Q: What surface of the target does this binder cover?

A: A mostly helical patch with hydrophobic and charged stretches, on an antitoxin Xre/MbcA/ParS-like toxin-binding domain-containing protein from a Burkholderiales bacterium. All structures and binding effects here are computed, not measured.

Q: The target sequence is: MTQAAVLGGFAIGPSWASLAFQRGRQESPGKRRQAANAWMSAEEVAVLLLSGEFLDAGVAVPASFAPLAVESAVSSVRRWTQEGRIFAIHELYPRYQFDSRGRPYGAVERALEVLGSSEPFRVGNWFATPNARLKGRRPQELLASSPAEVLRVLEHSGAARPQSQAA

The starting design, a 76-residue minibinder, is: PGPEEDAAIKRILTEIIYALVDNLLQDEDNRRKVISFLENNPLTREELAAFVVLVRILIRREREDRRRASGLGPAA

Computed backbone of the complex, before any changes:
């Protein structure tokens, strides 16, 4: 029996209404661009990383070797995923994991360590859920502005909920 | 810049790229791809300067990954 998923839209799981809202945003020009920016393929993460790296160097990436540069950055993104520094949900990376230069926040790696690197839905849900210790804010909203606060709350979650010894 | 000066700058930049690869870029796949690309694709002076930046980015990324790596084995 599914109780919370049916009532009121408060407990929005993976519902068709949520998907229809997402698609409507993607079909609107400005909203589609914003939704696309919220979820990134590995290649899009790689482009973000490269853009930041070349911006820091003050040099544009020439088209002649852009594919080589992107390929090298995609390899890094894949390795970061394998090493538990970032996570993907259905092969899409939430944008909030990365700073404006495409570098992953350390708090994401820590969350994967605490909550389980094999559980990307659990980690994503934690970042998306309003947290009383953050005054009702979602952890994903604070990664850029207050990463130390996110880490502190995350560590309290681990300390307050000891890992099962058998599981 | 005249043609002779342009060629000299390109040569210097190319030498810098080889030195960066030989001394600092550790991932063999990256080394092979960089050198193969350079040898098979003539680049303008401006493109070579940007290519130096790419190689330095690769080196920096490898060092940061190694510094941050919690795995005991090599990342490569």
């Amino acid at each position: 029996m599914t109780q919370a998923a049916v009532l009121g839209g408060f407990a929005i799981g993976p519902s068709w209404a949520s998907l229809a809202f997402q698609r409507g945003r993607q079909e609107s020009p400005g909203k589609r661009r914003q939704a696309a920016n919220a979820w990134m393929s590995a290649e899009e993460v790689a482009v973000l990383l490269l853009s930041g790296e070349f911006l820091d160097a003050g040099v544009a990436v020439p088209a002649s070797f852009a594919p080589l540069a992107v390929e090298s950055a995609v390899s890094s993104v894949r390795r970061w995923t394998q090493e538990g520094r970032i996570f993907a949900i259905h092969e899409l990376y939430p944008r909030y994991q990365f700073d404006s230069r495409g570098r992953p926040y350390g708090a994401v790696e820590r969350a994967l360590e605490v909550l389980g690197s094999s559980e990307p839905f659990r980690v994503g849900n934690w970042f998306a859920t309003p947290n009383a210790r953050l005054k009702g804010r979602r952890p994903q909203e604070l990664l850029a502005s207050s990463p130390a606060e996110v880490l502190r709350v995350l560590e309290h979650s681990g300390a307050a909920r000891p890992q099962s010894q058998a599981a | 810049p005249g043609p002779e000066e342009d060629a000299a700058i390109k040569r210097i930049l190319t030498e810098i790229i080889y030195a960066l690869v030989d001394n600092l870029l550790q991932d063999e796949d990256n080394r092979r791809k960089v050198i193969s690309f350079l040898e098979n694709n003539p680049l303008t002076r401006e493109e070579l300067a940007a290519f130096v930046v790419l190689v330095r980015i690769l080196i920096r990324r490898e060092r940061e990954d190694r510094r941050r790596a919690s795995g005991l084995g090599p990342a490569a």

The first round is Asn30Leu/Ala75Trp. Binder Asn30 grazes target Ser72, and Ala75, in a loop, has no steady contact. What would you anticipate?

A: A predicted improvement, so this becomes the parent sequence. Leu30 makes no lasting contact, while Trp75 rests against target Arg85 and Pro104. That added surface may help, but neither replacement is tested alone.

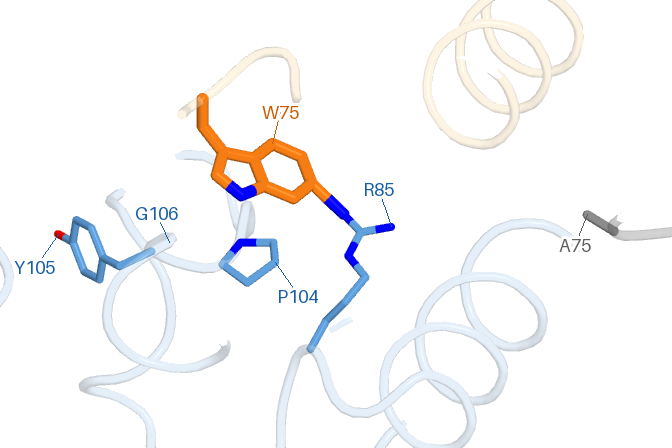
Ala75Trp near target Arg85 and Pro104, with the old binder overlaid: old side chain gray, new one orange, target residues blue. The close-ups each come from a single predicted structure, whose polar contacts are dashed; some don't hold up in repeat predictions, and the text doesn't count them.

Q: Binder Arg61, in helix 3, forms a salt bridge with target Glu53 and contacts Ser72 and Ala73. Is Arg61Glu worth synthesizing for tighter binding?

A: No, it is predicted to bind far worse, with no reliable pose. A carboxylate facing Glu53 probably turns attraction into repulsion.

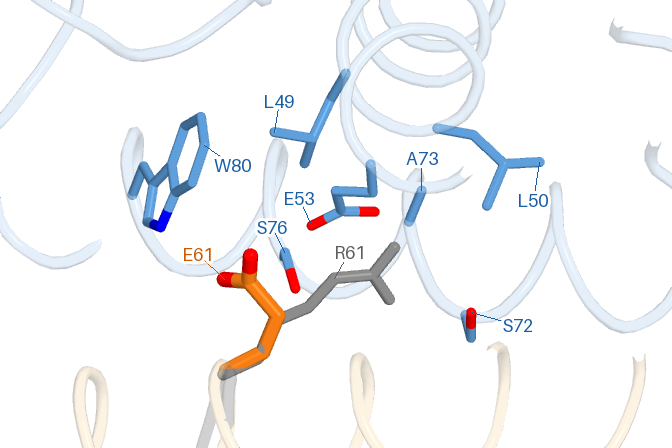
Arg61Glu, overlaid on the parent's pose, near target Glu53, Ser72 and Ala73.

Q: Binder Glu47 touches target Pro62 and hydrogen-bonds to Ser64, while Phe51 lies against target Phe65 and Leu68. Does Glu47Leu/Phe51Pro weaken binding?

A: Yes, greatly, by prediction, and no convincing complex emerges. Leucine cannot make that hydrogen bond, and proline removes the aromatic ring and may distort helix 3. Either could be responsible.

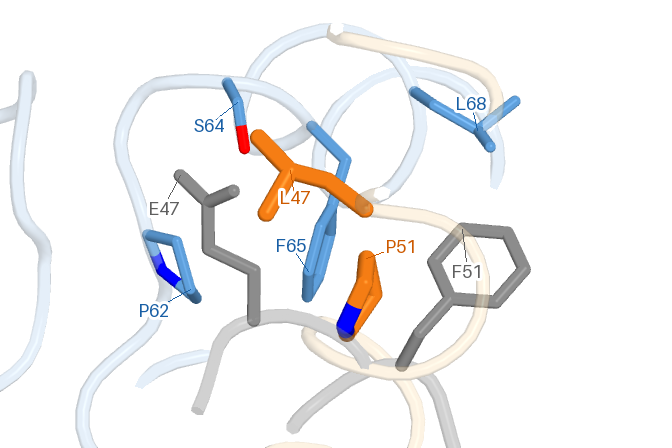
Glu47Leu/Phe51Pro, overlaid on the parent's pose, near target Pro62, Ser64, Phe65 and Leu68.

Q: Binder Ala50 meets target Pro62 and Phe65, and Leu54 meets target Phe54, Phe65 and Ala69. What do you expect from Ala50Val/Leu54Asn?

A: A steep predicted decline, with the binder's placement uncertain. Asparagine brings a polar amide into hydrophobic surroundings, and branched valine may crowd its neighbours or strain the helix.

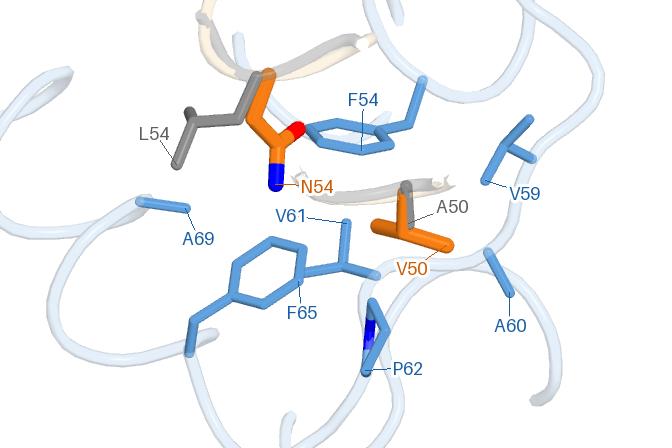
Ala50Val/Leu54Asn, overlaid on the parent's pose, near target Phe54, Pro62 and Phe65.

Q: Is Leu54Phe, at that same hydrophobic contact, worth making?

A: Likely yes: predicted binding is far better, and it becomes the parent sequence. The binder's new Phe54 keeps all three partners and also reaches target Leu68 and Ser72. The larger ring seems to fill the hollow more completely.

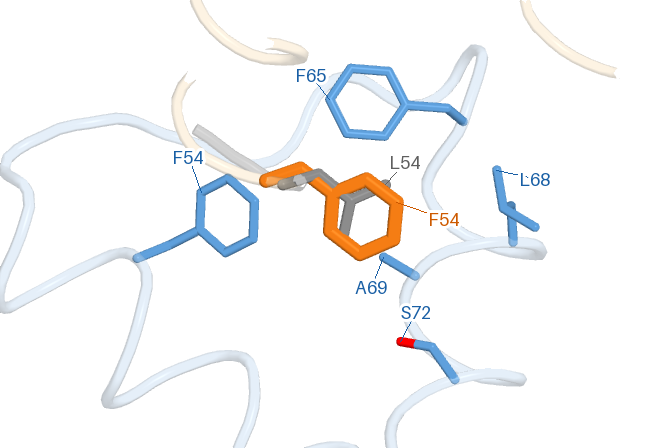
Leu54Phe among target Phe54, Phe65, Leu68, Ala69 and Ser72.

Q: Binder Phe51 covers target Phe65 and Leu68, and Arg60 sits near the like-charged target Arg103. Does Phe51Asp/Arg60Asn make a weaker binder?

A: Yes, far weaker in the prediction, which finds no dependable pose. Burying aspartate against hydrophobic residues probably outweighs any relief of repulsion, though the two effects are not separated.

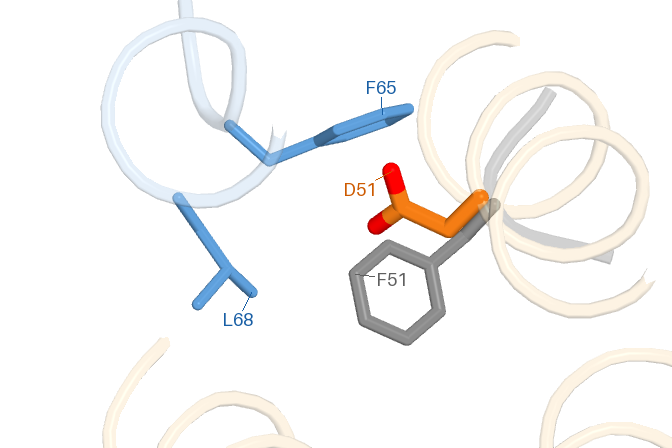
Phe51Asp, overlaid on the parent's pose, beside target Phe65 and Leu68.

Q: Binder Lys33 forms a salt bridge with target Glu71, and Asp65 with target Arg79 and Arg85. What would Lys33Leu/Asp65Asn do?

A: Essentially nothing to predicted binding, so the parent sequence stays. Leu33 settles against target Leu68, while Asn65 only brushes Arg79, Trp80 and Arg85. Either those bridges contribute little or the new packing compensates.

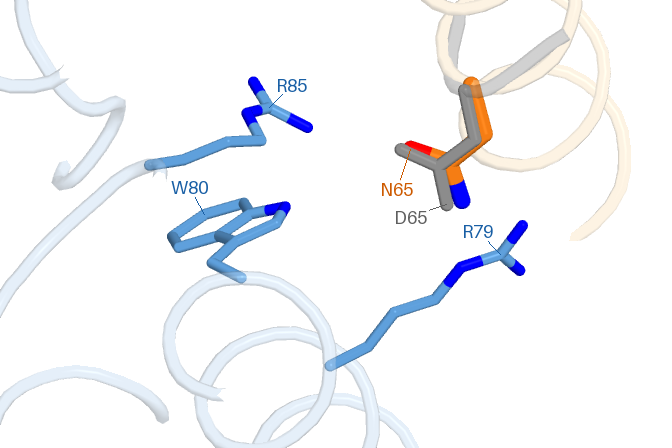
Asp65Asn near target Arg79, Trp80 and Arg85.

Q: Is Phe51Leu alone worth synthesizing, replacing the ring that lies on target Phe65 and Leu68?

A: No, it is expected to bind far worse. Leu51 holds Phe65 but loses Leu68. Hydrophobicity alone seems insufficient, since the position apparently needs the ring's reach.

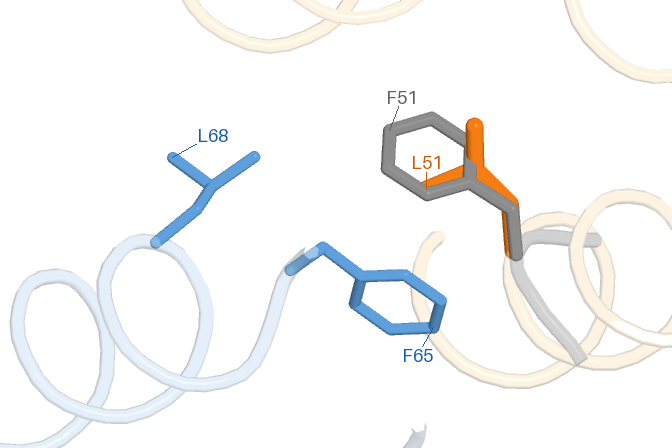
Phe51Leu beside target Phe65 and Leu68.

Q: Binder Arg68 pairs with target Glu109 and leans on the like-charged Arg85. Does Phe51Leu/Arg68Ala, which also swaps that ring, weaken binding?

A: Yes, by a large predicted margin. The pose shifts, Leu51 again keeps only Phe65, and Ala68 hardly reaches its partners. Phe51Leu is very costly by itself, so this says little about Arg68.

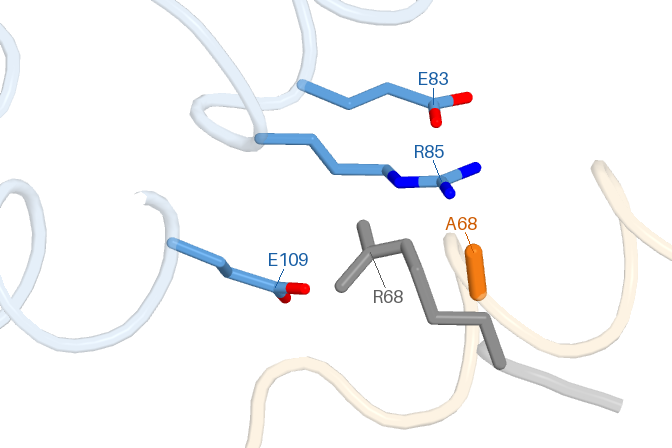
Arg68Ala near target Glu83, Arg85 and Glu109.

Q: Binder Phe37, in helix 2, contacts target Phe65 and Leu68, and Ala50 contacts Pro62 and Phe65. What do you anticipate for Phe37Tyr/Ala50Leu?

A: A predicted decline. Tyr37 adds a hydrogen bond to the backbone of target Ser64, and Leu50 adds target Val59. However, binder Glu47 loses Pro62 and binder Phe54 loses Ser72, so the extra bulk may disturb neighbouring packing.

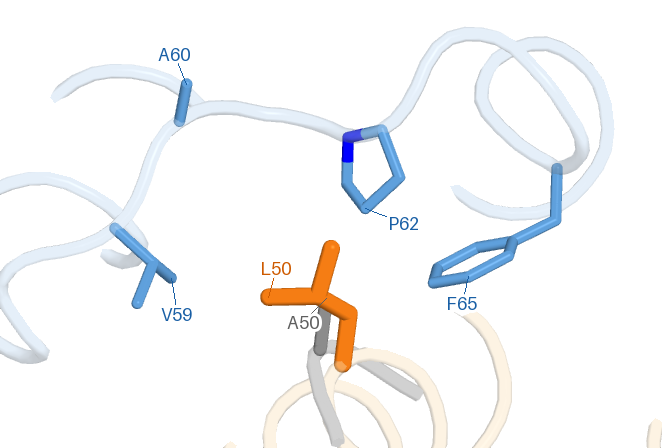
Ala50Leu near target Val59, Pro62 and Phe65.

Q: Binder Asn41 sits in a loop without steady target contact. Is Asn41Tyr worth making?

A: Probably not, as computed binding looks unchanged. Tyrosine finds no lasting partner on the target either.

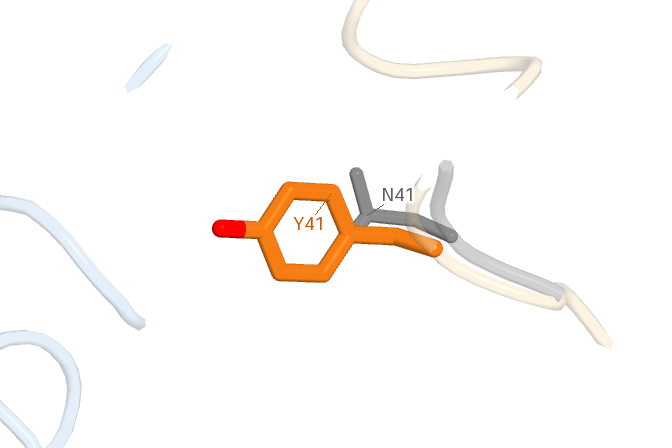
Asn41Tyr, with no target residue close enough to draw.

Q: Does Phe51Val, at the contact with target Phe65 and Leu68, weaken the binder?

A: Yes, sharply, according to the prediction, and no trustworthy pose remains. Valine is shorter still than leucine and presumably cannot span those two residues.

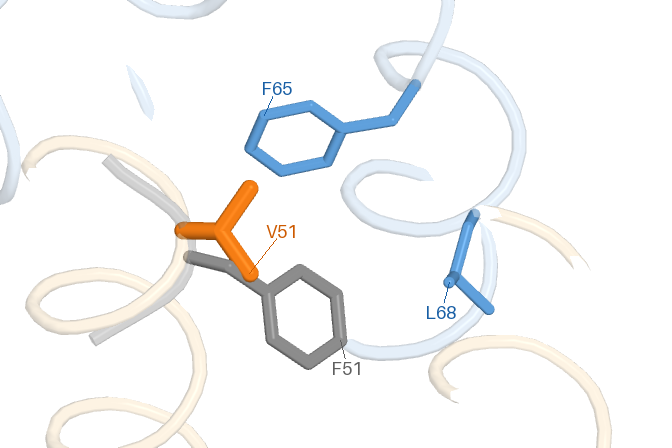
Phe51Val beside target Phe65 and Leu68.

Q: Binder Arg60 lies near target Arg103, while Arg61 bridges to Glu53, hydrogen-bonds to Ser72 and touches Ala73. What about Arg60His/Arg61Trp?

A: A decline is predicted. The pose moves, His60 skims target Glu53, and Trp61 nestles among target Leu49, Leu50, Ala73, Ser76 and Trp80. That packing may not repay the lost polar bonds, though His60 could share the blame.

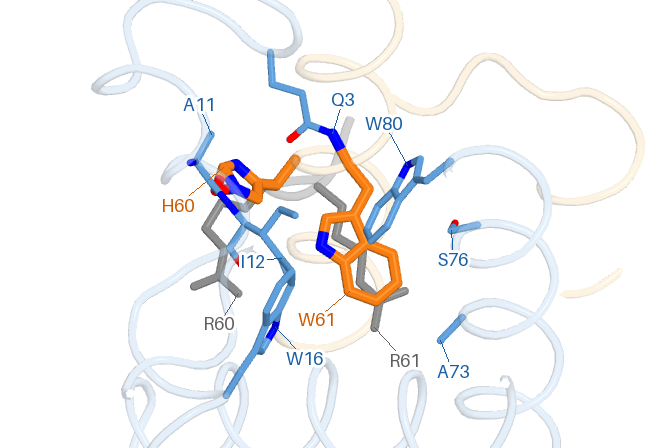
Arg60His/Arg61Trp near target Ala73, Ser76 and Trp80.

Q: Binder Phe37 rests on target Phe65 and Leu68, and Trp75 now makes a backbone hydrogen bond with target Gly106. Is Phe37Leu/Trp75Ala worth synthesizing?

A: No, predicted binding is worse. Leu37 keeps both partners, but Ala75 loses contact, binder Phe51 leaves Leu68, and binder Asp65 loses its bridge to Arg85. Leucine may support the neighbouring packing less well than a ring.

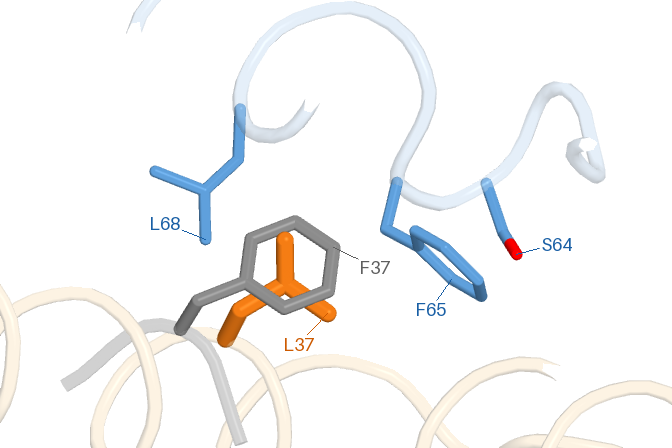
Phe37Leu near target Ser64, Phe65 and Leu68.

Q: Binder Ala8 and Ile9, in helix 1, have no steady target contact. Does Ala8Glu/Ile9Val weaken binding?

A: No, it is predicted to strengthen it, and this becomes the parent sequence. Neither new residue engages the target. Binder Lys33 gains packing against Glu71, but the contacts offer no clear explanation.

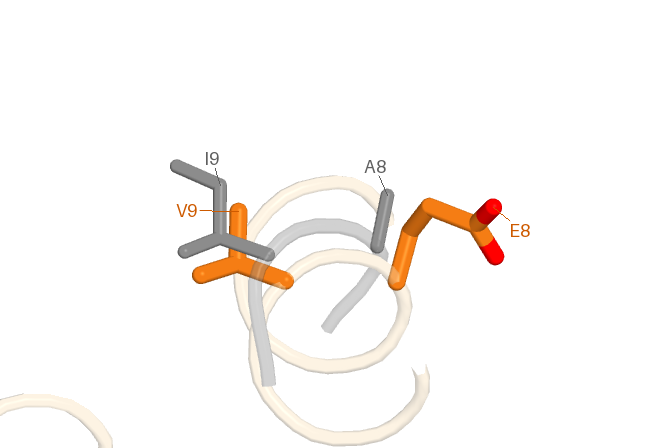
Ala8Glu/Ile9Val, with no target residue close enough to draw.

Q: Binder Gly2 has no steady partner, and Phe51 still spans target Phe65 and Leu68. What would you expect from Gly2Ser/Phe51Leu?

A: A predicted decline. Ser2 stays off the target, and Leu51 once more misses Leu68, the likely cause.

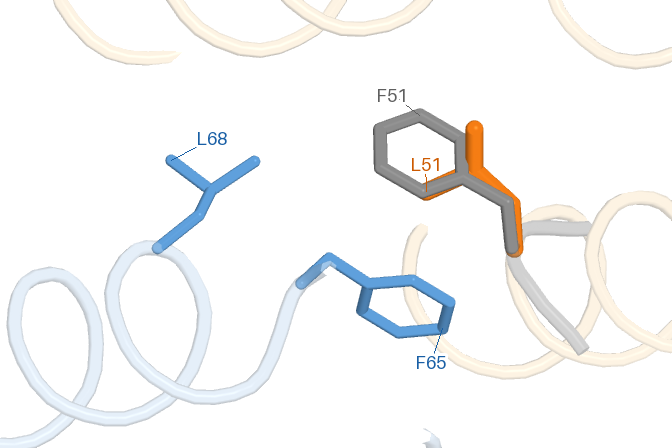
Phe51Leu next to target Phe65 and Leu68.

Q: With binder Phe37 against target Phe65 and Leu68, and Trp75 against Gly106, is Phe37His/Trp75Ala worth making?

A: Probably not, since predicted binding is about level and the parent sequence stays. His37 keeps both partners and hydrogen-bonds to the backbone of target Ser64, while Ala75 loses contact. Either Trp75 matters little or histidine offsets its loss.

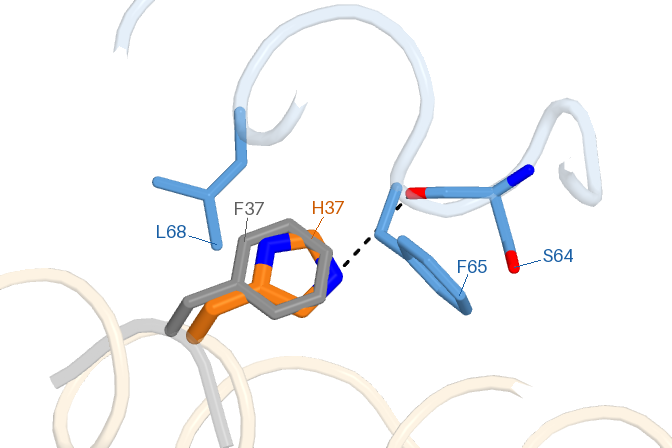
Phe37His near target Ser64, Phe65 and Leu68.

Q: Which design is best overall?

A: The one carrying Ala8Glu/Ile9Val/Asn30Leu/Leu54Phe/Ala75Trp, predicted to bind far better than the start, with a confidently modelled interface. Its sequence is: PGPEEDAEVKRILTEIIYALVDNLLQDEDLRRKVISFLENNPLTREELAAFVVFVRILIRREREDRRRASGLGPWA

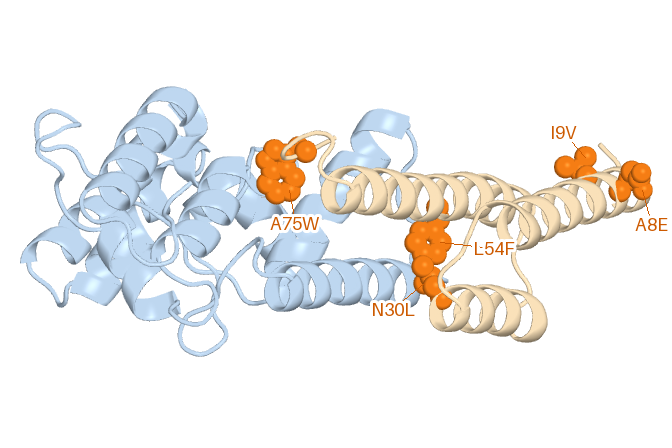
The final complex, with the target pale blue, the binder pale orange and the changed side chains as orange spheres.

Q: What does this target want from a binder?

A: The predictions favor aromatic packing around target Phe54, Phe65 and Leu68. Binder position 51 needs phenylalanine among the residues tried, and phenylalanine beats leucine at 54. Position 37 appears to prefer a ring, with histidine tolerated. A small residue looks safest at 50, although larger ones appear only alongside other replacements.

On the polar side, the predictions favor binder Arg61 facing target Glu53 and Ser72. The salt bridges of binder Lys33 and Asp65 seem more negotiable, and the value of Trp75 is unsettled. Avoid a negative charge at 61, smaller side chains at 51, and probably polar residues or proline within the hydrophobic patch.